Antibody Fv variants against a Bacteroidota response regulatory domain

The target is a response regulatory domain-containing protein from Bacteroidota, possibly one domain of it: METGTAQQRITLAFINDNSPILDLNCDNLVASGLEVLFRSENIEDGLSQLSALKELPKVCIIDLDFYNKNVLVQLQKLRTQYPTIKLIAHSDIDTEKTVKSLLEIGFAGYLLIGSDADDFRKAIEVATK

The starting Fv, with VH and VL each numbered sequentially, is: VH: QVQLVQSGAEVKKPGSSVKVSCKASGYTSSLYNISWVRQAPGQGLEYLGIIRLILDKTNYNEKFKGRVTITADKSTSTAYMELSSLRSEDTAVYYCARQRNPFFFGSNPDFVWGQGTMVTVSS VL: DVVMTQSPLSLPVTLGQPASISCRSSQSLLYGEYSPFLYWFQQRPGQSPRRLIYEGSKRFSGVPDRFSGSGSGTDFTLKISRVEAEDVGVYYCMQALELPYTFGQGTKLEIK

This is the structural model for those sequences.
Amino acid sequence: METGTAQQRITLAFINDNSPILDLNCDNLVASGLEVLFRSENIEDGLSQLSALKELPKVCIIDLDFYNKNVLVQLQKLRTQYPTIKLIAHSDIDTEKTVKSLLEIGFAGYLLIGSDADDFRKAIEVATK
Amino acid sequence: QVQLVQSGAEVKKPGSSVKVSCKASGYTSSLYNISWVRQAPGQGLEYLGIIRLILDKTNYNEKFKGRVTITADKSTSTAYMELSSLRSEDTAVYYCARQRNPFFFGSNPDFVWGQGTMVTVSS
Amino acid sequence: DVVMTQSPLSLPVTLGQPASISCRSSQSLLYGEYSPFLYWFQQRPGQSPRRLIYEGSKRFSGVPDRFSGSGSGTDFTLKISRVEAEDVGVYYCMQALELPYTFGQGTKLEIK
């Protein structure tokens, strides 16, 4: 664990973002000094938007629905194509198998449903150190 | 609501080993870490080590390296701490404690202590 | 290891009066700018420890609001606004930034 520098603004993207509660958290994060580069409705759209950026986000927060087995394949693709981006999951499903898969892919944190803006900021801070 | 129930008191001779169990009531154990802490009579709390249940990874206080082994049986929601080569100064109450793995954010953190297991080492 | 130092080690208090316990760490317990990795526990006579405060200032569920925590970085304080008879016991701070976790020496609170 290390202290961060005072000058860098942390940039974010929200991927597979279909929740109104994330609008409020997103607004609060922006108000606190973070920059949101995009919000995508699904992982494929997120990958397309990432490919069009000149500067990648430092963190991607990914809303996960594990009813679709293809999600893990898509996440591995994201990890492989963008190894510098820190990945944080946001989900209400936390089985041992799922959490092990996320750790193996290289996720830095897991935000449970019901997280508030302070929880989001803490997860982002942990992921970027 | 969650309870950690430890095995009963033990009297041991110097040079032997003791194995203390810690059973969690209820819910899945994979989201939690189990720590072991001891307290000699009239003394403060001393940390022994931890098992992180998601990957079965352990870390031990260097002071006890080589003498402490922490394991878990997920099928029974039970963690174990074994202390070998016992000495009279190992006489203490041994506690387990459970906390949510810090990989997870957005729930109230939990930190629950077991009732303690008295281990007496005497000849 | 991170060294945790409590003061005072013995704290006689008159019922109904405030109490204040200090805890200092040998290194900053902050992760970033927000939440220190510091816990407070209470151990009543003959009982196991029980949770009071996490992240330096946040009360666990069921902890009376007369208990409050403050501080950041390396200096932390636990306050009891009005001491009650059931508050007798030993109070420990613990850092959870680095393994092995480490405790302060404990502060014994007594009614004088």
């Amino acid at each position: 664990m290390e202290t961060g520098t005072a000058q860098q603004r942390i940039t974010l993207a929200f991927i597979n973002d279909n929740s109104p509660i994330l609008d409020l958290n997103c607004d609060n994060l922006v108000a606190s000094g973070l920059e949101v580069l995009f919000r995508s409705e699904n992982i494929e759209d997120g990958l397309s938007q990432l490919s069009a950026l000149k500067e990648l986000p430092k963190v991607c927060i990914i809303d996960l629905d594990f009813y679709n087995k293809n999600v893990l394949v898509q996440l591995q693709k994201l990890r492989t194509q963008y190894p510098t981006i820190k990945l944080i999951a946001h989900s209400d499903i936390d089985t041992e198998k799922t959490v092990k898969s996320l750790l193996e892919i290289g996720f830095a944190g897991y935000l449970l449903i019901g997280s508030d803006a302070d929880d989001f900021r803490k997860a982002i801070e942990v992921a970027t150190k | 609501q969650v309870q950690l129930v430890q095995s009963g008191a033990e009297v041991k001779k110097p040079g032997s080993s003791v194995k203390v169990s810690c059973k969690a009531s209820g819910y899945t154990s994979s989201l939690y870490n189990i720590s072991w802490v001891r307290q000699a009579p009239g003394q403060g709390l001393e940390y022994l080590g931890i098992i992180r249940l998601i990957l079965d990874k352990t870390n031990y206080n260097e002071k006890f390296k080589g003498r402490v082994t922490i394991t878990a049986d997920k099928s029974t929601s039970t963690a174990y701490m074994e202390l070998s080569s016992l000495r009279s100064e190992d006489t203490a109450v041994y506690y387990c404690a459970r906390q949510r793995n810090p990989f997870f954010f957005g729930s109230n953190p939990d930190f629950v202590w077991g009732q303690g297991t008295m281990v007496t080492v005497s000849s | 290891d991170v060294v945790m130092t409590q003061s005072p080690l013995s704290l006689p208090v008159t019922l109904g009066q405030p109490a204040s316990i200090s805890c200092r760490s040998s290194q900053s317990l902050l992760y970033g700018e927000y939440s220190p990795f510091l816990y407070w526990f209470q151990q009543r006579p003959g009982q196991s420890p029980r949770r009071l405060i996490y992240e330096g200032s946040k009360r666990f569920s069921g902890v009376p609001d007369r208990f409050s925590g403050s501080g950041s970085g390396t200096d932390f304080t636990l306050k009891i606004s009005r001491v009650e008879a059931e508050d007798v016991g030993v109070y420990y701070c613990m850092q959870a930034l680095e393994l092995p976790y480490t405790f302060g020496q404990g502060t014994k609170l007594e009614i004088k």

Every structure and every verdict on binding here comes from computation, not measurement.

Design 1. What does VH F105N, in CDR-H3, do to the starting Fv? Result: it is predicted to bind far worse, and the start remains the current lead. VH Phe105 lies against target Leu111, Lys122, Ala123 and Val126, while its backbone hydrogen-bonds to those of target Tyr110 and Leu112. The variant cannot be placed reliably, but small, polar asparagine probably fails to fill this mostly nonpolar site between strand and helix.

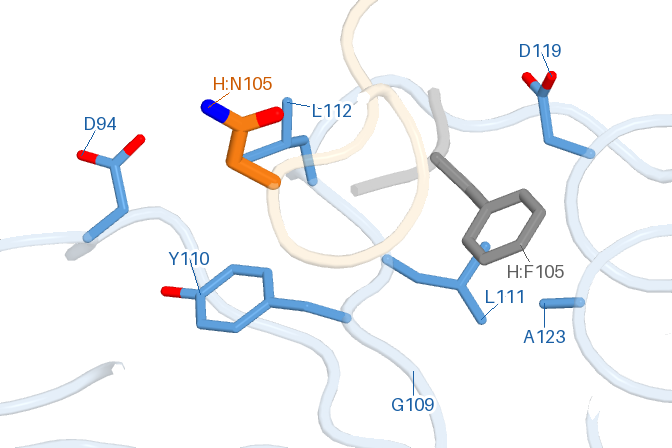
VH F105N is overlaid on the earlier pose near target Leu111 and Ala123, with the old side chain gray, the new one orange and target residues blue. Only one of the repeated predictions is pictured each time, with dashes for its possible hydrogen bonds; the discussion ignores those that don't recur across predictions.

Design 2. How do VH I54E, VH G106Q and VL G32W fare together? Result: the predicted effect is negative, so they are dropped. VH Ile54 rests on target Val99, Lys100 and Leu103, whereas both glycines only graze the target. The new pose is uncertain. A charge on a nonpolar patch could be costly, as could bulk in place of either glycine.

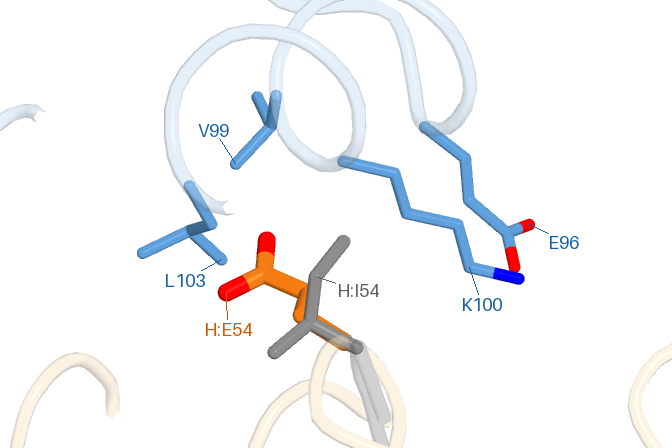
VH I54E is laid onto the earlier pose beside target Val99, Lys100 and Leu103.

Design 3. What if VH G106S is combined with VL E33I, G56A and L99F? Result: this is a poorer predicted binder than the current lead. VH Gly106 brushes target Leu112, Ser115 and Asp119, VL Glu33 brushes target Glu125, and the other two positions make no lasting contact. With no dependable new pose, these sparse contacts do not explain the loss.

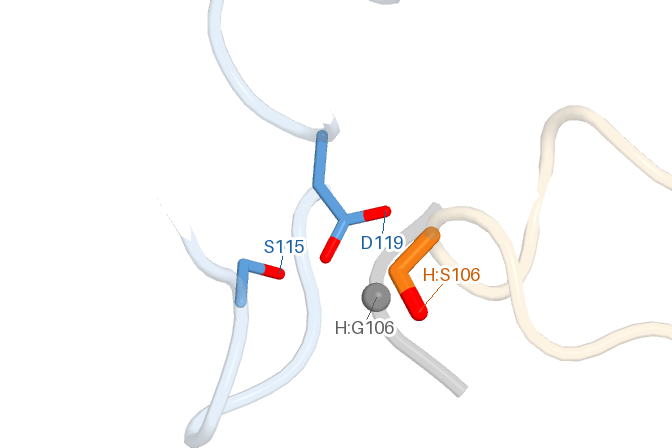
VH G106S is superimposed on the earlier pose near target Ser115 and Asp119.

Design 4. What comes of VH F104L, which trades one hydrophobic side chain for another? Result: the variant is expected to be a weaker binder, and phenylalanine stays. In CDR-H3, VH Phe104 sits against target Val99 and Tyr110. The leucine complex is too uncertain to read, but the outcome suggests that the ring's size or flat face matters beyond simple hydrophobicity.

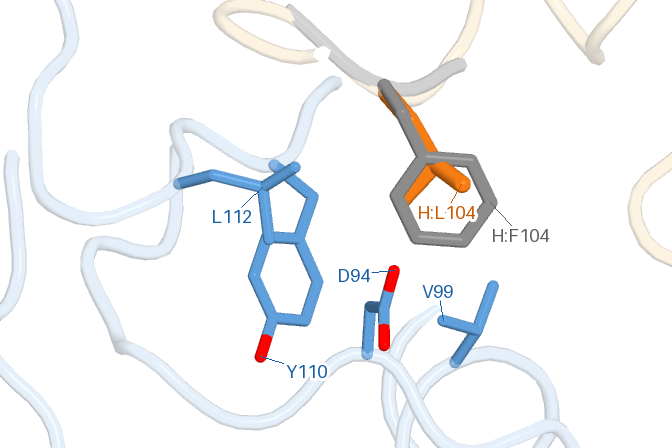
VH F104L is shown with target Asp94, Val99, Tyr110 and Leu112.

Design 5. Where do VH L31H, VL L30F and VL Y34F take the current lead? Result: the Fv is less likely to bind, by the model, and none is kept. Beforehand, VH Leu31 contacts target Asp94, VL Tyr34 just reaches target Arg121 and Glu125, and VL Leu30 has no regular partner. No trustworthy pose emerges afterward, so the cause stays open.

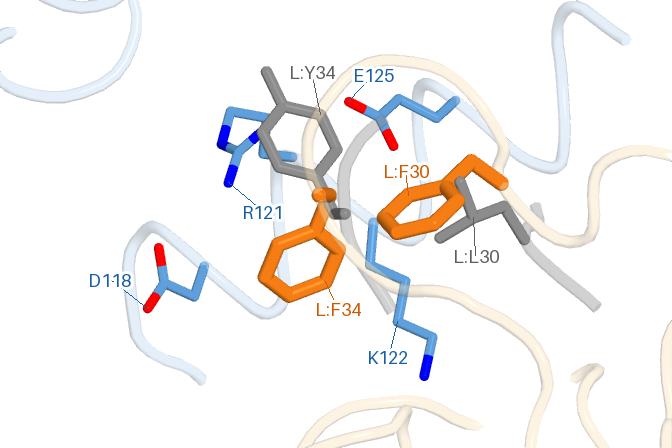
VL Y34F and L30F appear with target Arg121, Lys122 and Glu125.

Design 6. What happens when VL F37Y adds a hydroxyl to CDR-L1? Result: the design is predicted to bind better and becomes the current lead. VL Phe37 has no consistent target contact, while the tyrosine lightly touches target Val126. Elsewhere, a close approach between two positive charges, VH Lys74 and target Lys100, disappears. A small shift in fit may be responsible, though the contacts offer only a thin explanation.

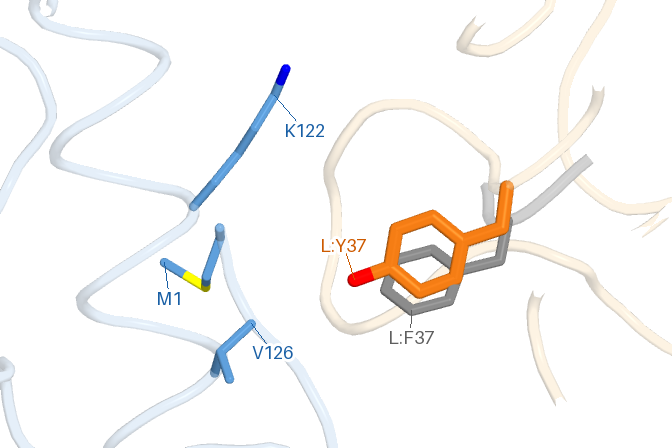
VL F37Y is drawn near target Lys122 and Val126.

Design 7. With VL Tyr37 in place, what follows from VH S29F plus VL S35N, P36I and A96S? Result: this is a far better predicted binder, and all four mutations enter the current lead. VL Ser35, in CDR-L1, only skims target Lys122. Asparagine settles against that lysine, hydrogen-bonds to its backbone, and bonds to target Glu125 through both side chain and backbone. VL Tyr31 also exchanges contact with target Val126 for a hydrogen bond to the backbone of target Lys129. The other mutated positions have no stable contacts before or after. An amide that both donates and accepts hydrogen bonds plausibly suits this polar helix surface, but the design does not isolate its contribution.

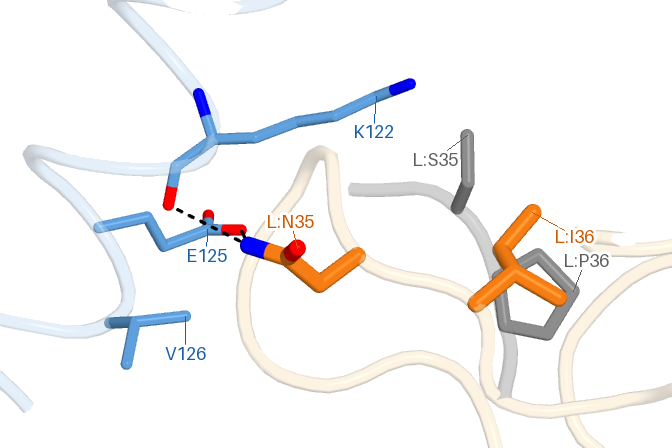
VL S35N and P36I are shown by target Lys122 and Glu125, with the old binder laid onto the new pose.

Design 8. How does the current lead respond to VH G106F with VL N35S and L38F? Result: the predicted effect is strongly negative, and the set is discarded. VH Phe106 reaches target Leu112, but VH Phe104 loses its contact with that residue and VH Phe105 loses its backbone bond to it. VL Ser35 still bonds to target Glu125 yet lets go of Lys122, and VL position 38 stays out of contact. Both a crowded CDR-H3 and a thinner CDR-L1 network may contribute.

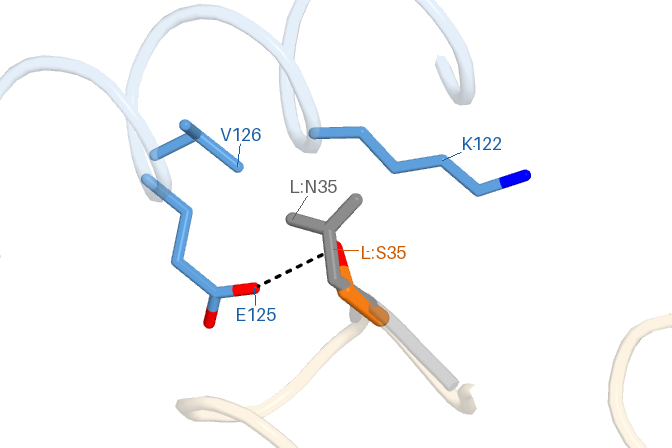
VL N35S is pictured with target Lys122, Glu125 and Val126.

Design 9. What is the effect of VH F105I alone? Result: the Fv is expected to be a much weaker binder, so the current lead stands. Isoleucine still meets target Leu111, Lys122 and Ala123 and keeps the backbone bond to Tyr110. It loses target Val126 and the backbone bond to Leu112. The shorter, branched side chain seems unable to span the site while keeping the loop aligned with the target strand. As asparagine also fares badly, the ring's size and shape appear important.

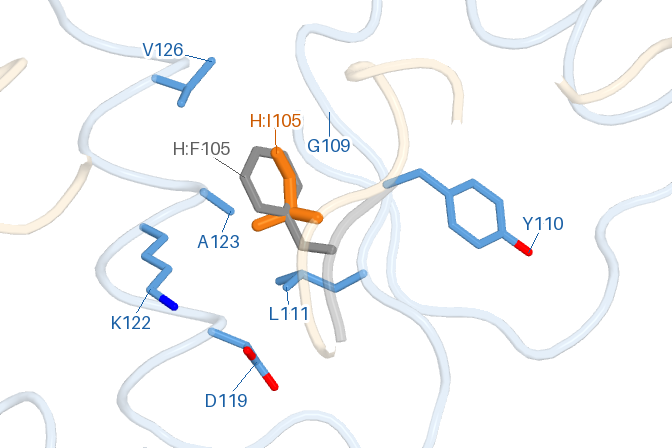
VH F105I is shown among target Tyr110, Leu111, Lys122, Ala123 and Val126.

Design 10. What about VH I54H, VH F105W and VL N35Y? Result: by the model, this design is far less likely to bind, and it is set aside. The mutations alter VH Ile54 on target Glu96, Val99 and Leu103, VH Phe105 in its nonpolar site, and VL Asn35 on target Lys122 and Glu125. Larger rings may fit these places poorly, but the complex is unreliable and no single mutation can be blamed.

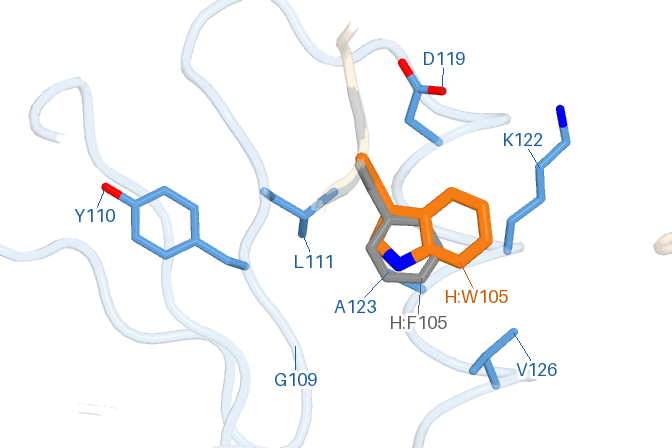
VH F105W appears beside target Leu111, Lys122, Ala123 and Val126.

Design 11. What does VL N35E do by itself? Result: it is predicted to bind much worse, and asparagine is retained. Glutamate makes only glancing contact with target Lys122 and Glu125, and the hydrogen bonds to both vanish. VL Tyr31 also loses its bond to target Lys129, while VH Lys74 again nears target Lys100. An acid might seem a natural partner for Lys122, but this longer side chain lacks the amide's donor and probably repels Glu125.

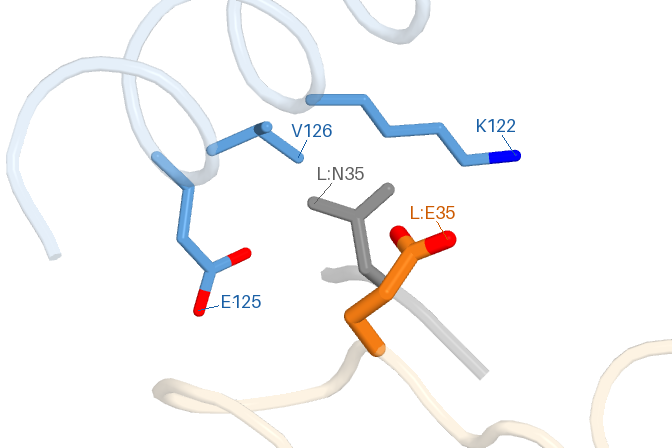
VL N35E is drawn with target Lys122, Glu125 and Val126.

Design 12. How do VH F103E, VH S107F and VL E55L compare with the current lead? Result: they give a far poorer predicted binder and are not carried forward. VH Phe103 covers target Val99, Leu103 and the stretch from Phe107 to Tyr110, pairing with the Tyr110 backbone. VL Glu55 forms a salt bridge with target Lys122, and VH Ser107 grazes target Leu112. The new arrangement is uncertain, though burying a charge and removing a salt bridge are both plausible costs.

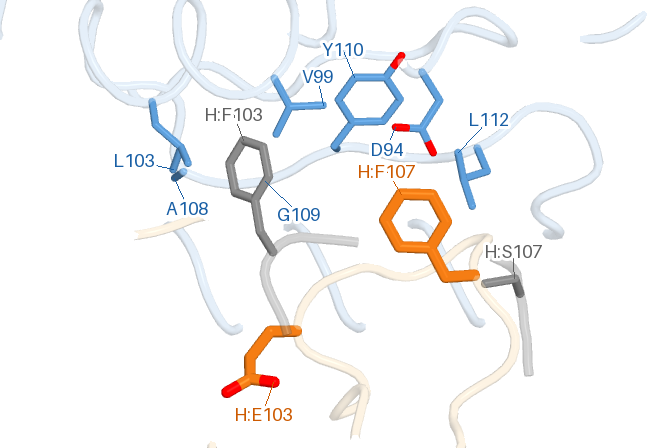
VH F103E and S107F are overlaid on the earlier pose near target Val99, Leu103, Tyr110 and Leu112.

Design 13. What happens with VH N33V, N101D and G106S? Result: the predicted effect is positive, and this becomes the current lead. VH positions 33 and 101 have no persistent target contact in either form. Where VH Gly106 skims target Ser115 and Asp119, serine rests on target Leu112. VH Arg100 now meets that leucine too, and the VH Phe105 backbone gains a hydrogen bond to target Ser115. CDR-H3 may be better seated, even though VH Lys74 is back near target Lys100. VH G106S also occurs in Design 3, with the opposite outcome, so it cannot be credited alone.

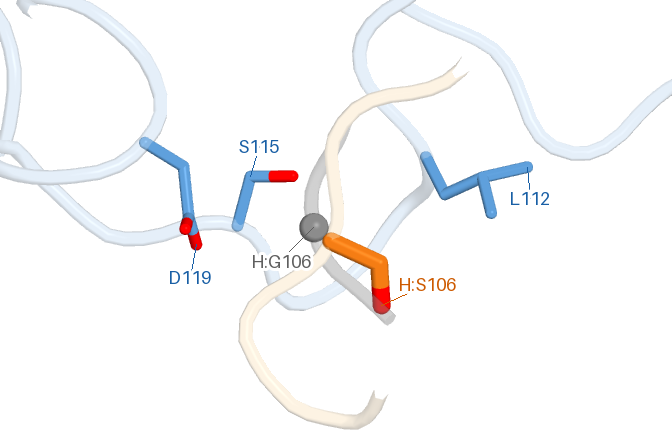
VH G106S is shown next to target Leu112, Ser115 and Asp119.

Design 14. On this background, what comes of VH L31Y, VH F104L and VL G32Y? Result: the variant is expected to be a far weaker binder and is dropped. In the current lead, VH Leu31 touches target Val99, VH Phe104 covers target Val99, Tyr110 and Leu112, and VL Gly32 lies at the edge of target Glu125 and Lys129. The new contacts cannot be read reliably. VH F104L is unfavorable alone in Design 4, so it probably contributes, and the tyrosines may add crowding.

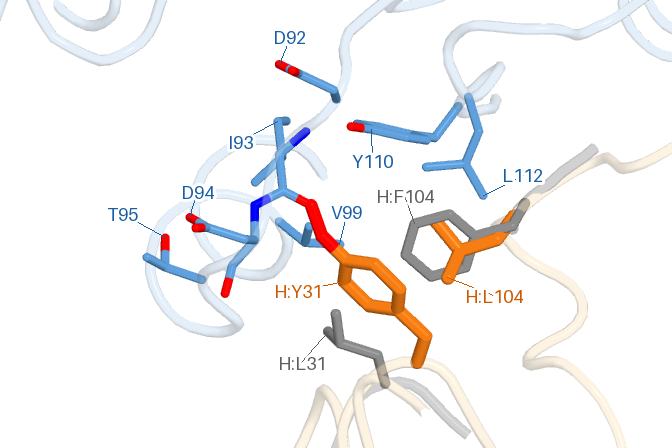
VH L31Y and F104L are pictured with target Asp94, Val99, Tyr110 and Leu112.

Design 15. What if VH takes I54G, L55V, R100W and S106Y at once? Result: the Fv is predicted to bind far worse, leaving the current lead unchanged. VH Ile54 lies along target Glu96, Val99, Lys100 and Leu103, with VH Leu55 just reaching the last, while VH Arg100 and Ser106 share target Leu112. Without a credible pose, one can only infer that glycine gives up useful packing or that the large rings overfill the space around Leu112.

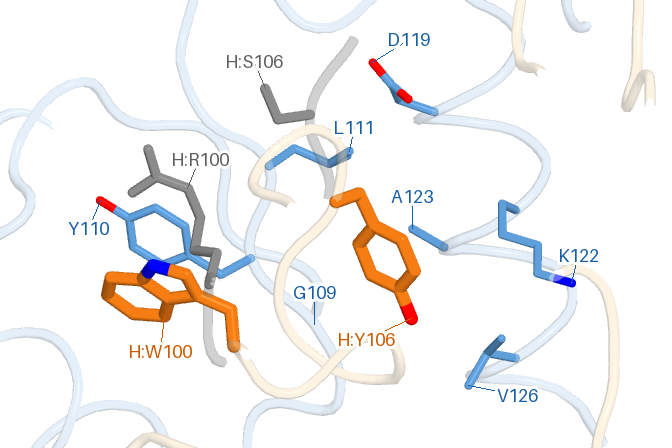
VH S106Y and R100W appear with target Tyr110, Leu111, Asp119 and Lys122.

Design 16. How do VH F104Y, VL G32R and VL N35T turn out? Result: the design is much less likely to bind, by the model, and is not kept. VH Tyr104 gains a hydrogen bond to target Asp94 but leaves Val99. VL Arg32 adds packing on target Glu125 and Lys129 and a bond to the Thr128 backbone. VL Thr35 holds target Glu125 but loses Lys122. Meanwhile, VH Phe105 loses its backbone bonds to target Leu112 and Ser115, and VH Arg100 leaves Leu112. The added contacts apparently do not make up for those surrendered.

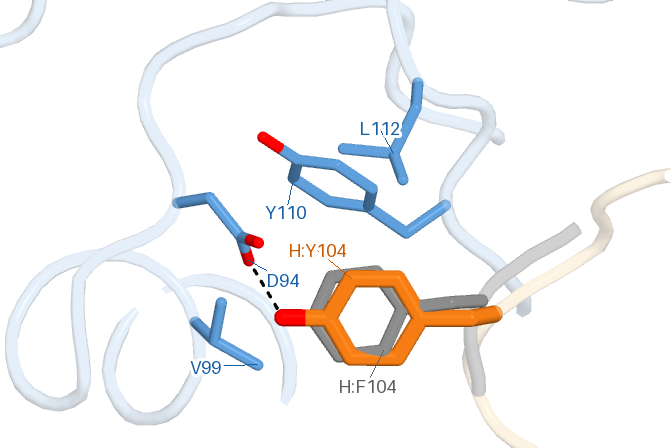
VH F104Y is drawn beside target Asp94, Val99, Tyr110 and Leu112.

Design 17. What does VH S30G do in CDR-H1? Result: the predicted effect is roughly neutral, and the current lead stays. VH Ser30 touches and hydrogen-bonds to target Glu96, which glycine hardly reaches. VH Ile54 loses target Glu96 and Lys100, and VL Tyr31 loses its bond to target Lys129. However, VH Leu31 picks up Glu96 and VH Asp56 forms a salt bridge with Lys100, which may compensate.

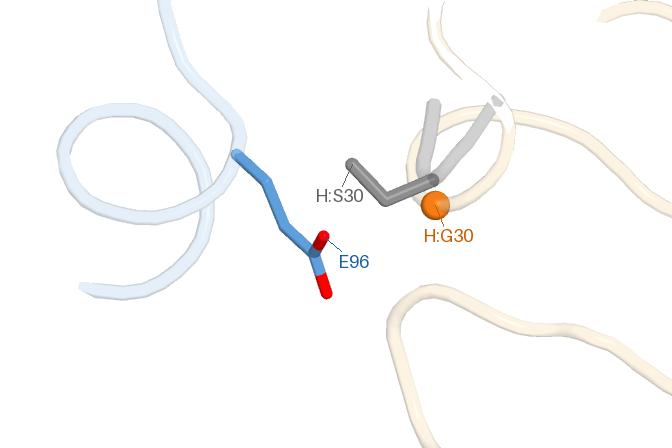
VH S30G is shown with target Glu96.

The best overall is Design 13, a far better predicted binder than the start, with a confidently modelled interface. It carries VH S29F, N33V, N101D and G106S with VL S35N, P36I, F37Y and A96S: VH: QVQLVQSGAEVKKPGSSVKVSCKASGYTFSLYVISWVRQAPGQGLEYLGIIRLILDKTNYNEKFKGRVTITADKSTSTAYMELSSLRSEDTAVYYCARQRDPFFFSSNPDFVWGQGTMVTVSS VL: DVVMTQSPLSLPVTLGQPASISCRSSQSLLYGEYNIYLYWFQQRPGQSPRRLIYEGSKRFSGVPDRFSGSGSGTDFTLKISRVEAEDVGVYYCMQSLELPYTFGQGTKLEIK

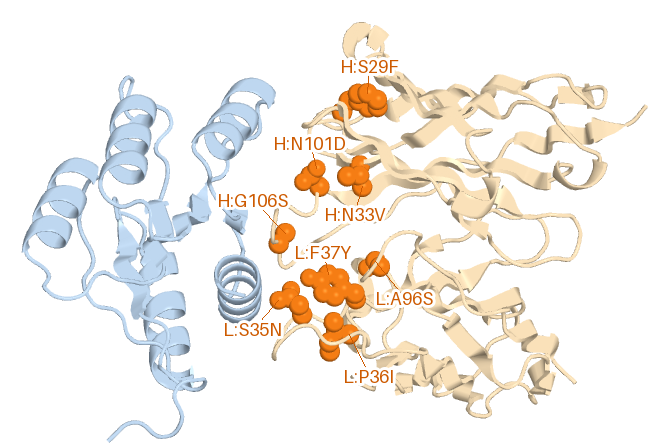
The final complex has the target in pale blue and the binder in pale orange, with side chains that differ from the start as orange spheres.

What does this target want from a binder? The predictions favor phenylalanines at VH 103, 104 and 105, covering nonpolar surface while the loop's backbone pairs with target Tyr110 and Leu112. Single mutations support this at 104 and 105. They also favor asparagine at VL 35, bonding to both target Lys122 and Glu125, and tyrosine at VL 37. Less directly, they support hydrophobic VH Ile54 against target Val99 and Leu103, a small residue at VH 106, and an acid at VL 55 opposite target Lys122. VH 30 tolerates glycine.

The predictions disfavor replacing the central rings with smaller or polar side chains and placing an acid at VL 35. Combinations that put bulk at VH 106, or gain peripheral contacts while losing CDR-H3 backbone bonds, are also expected to bind worse.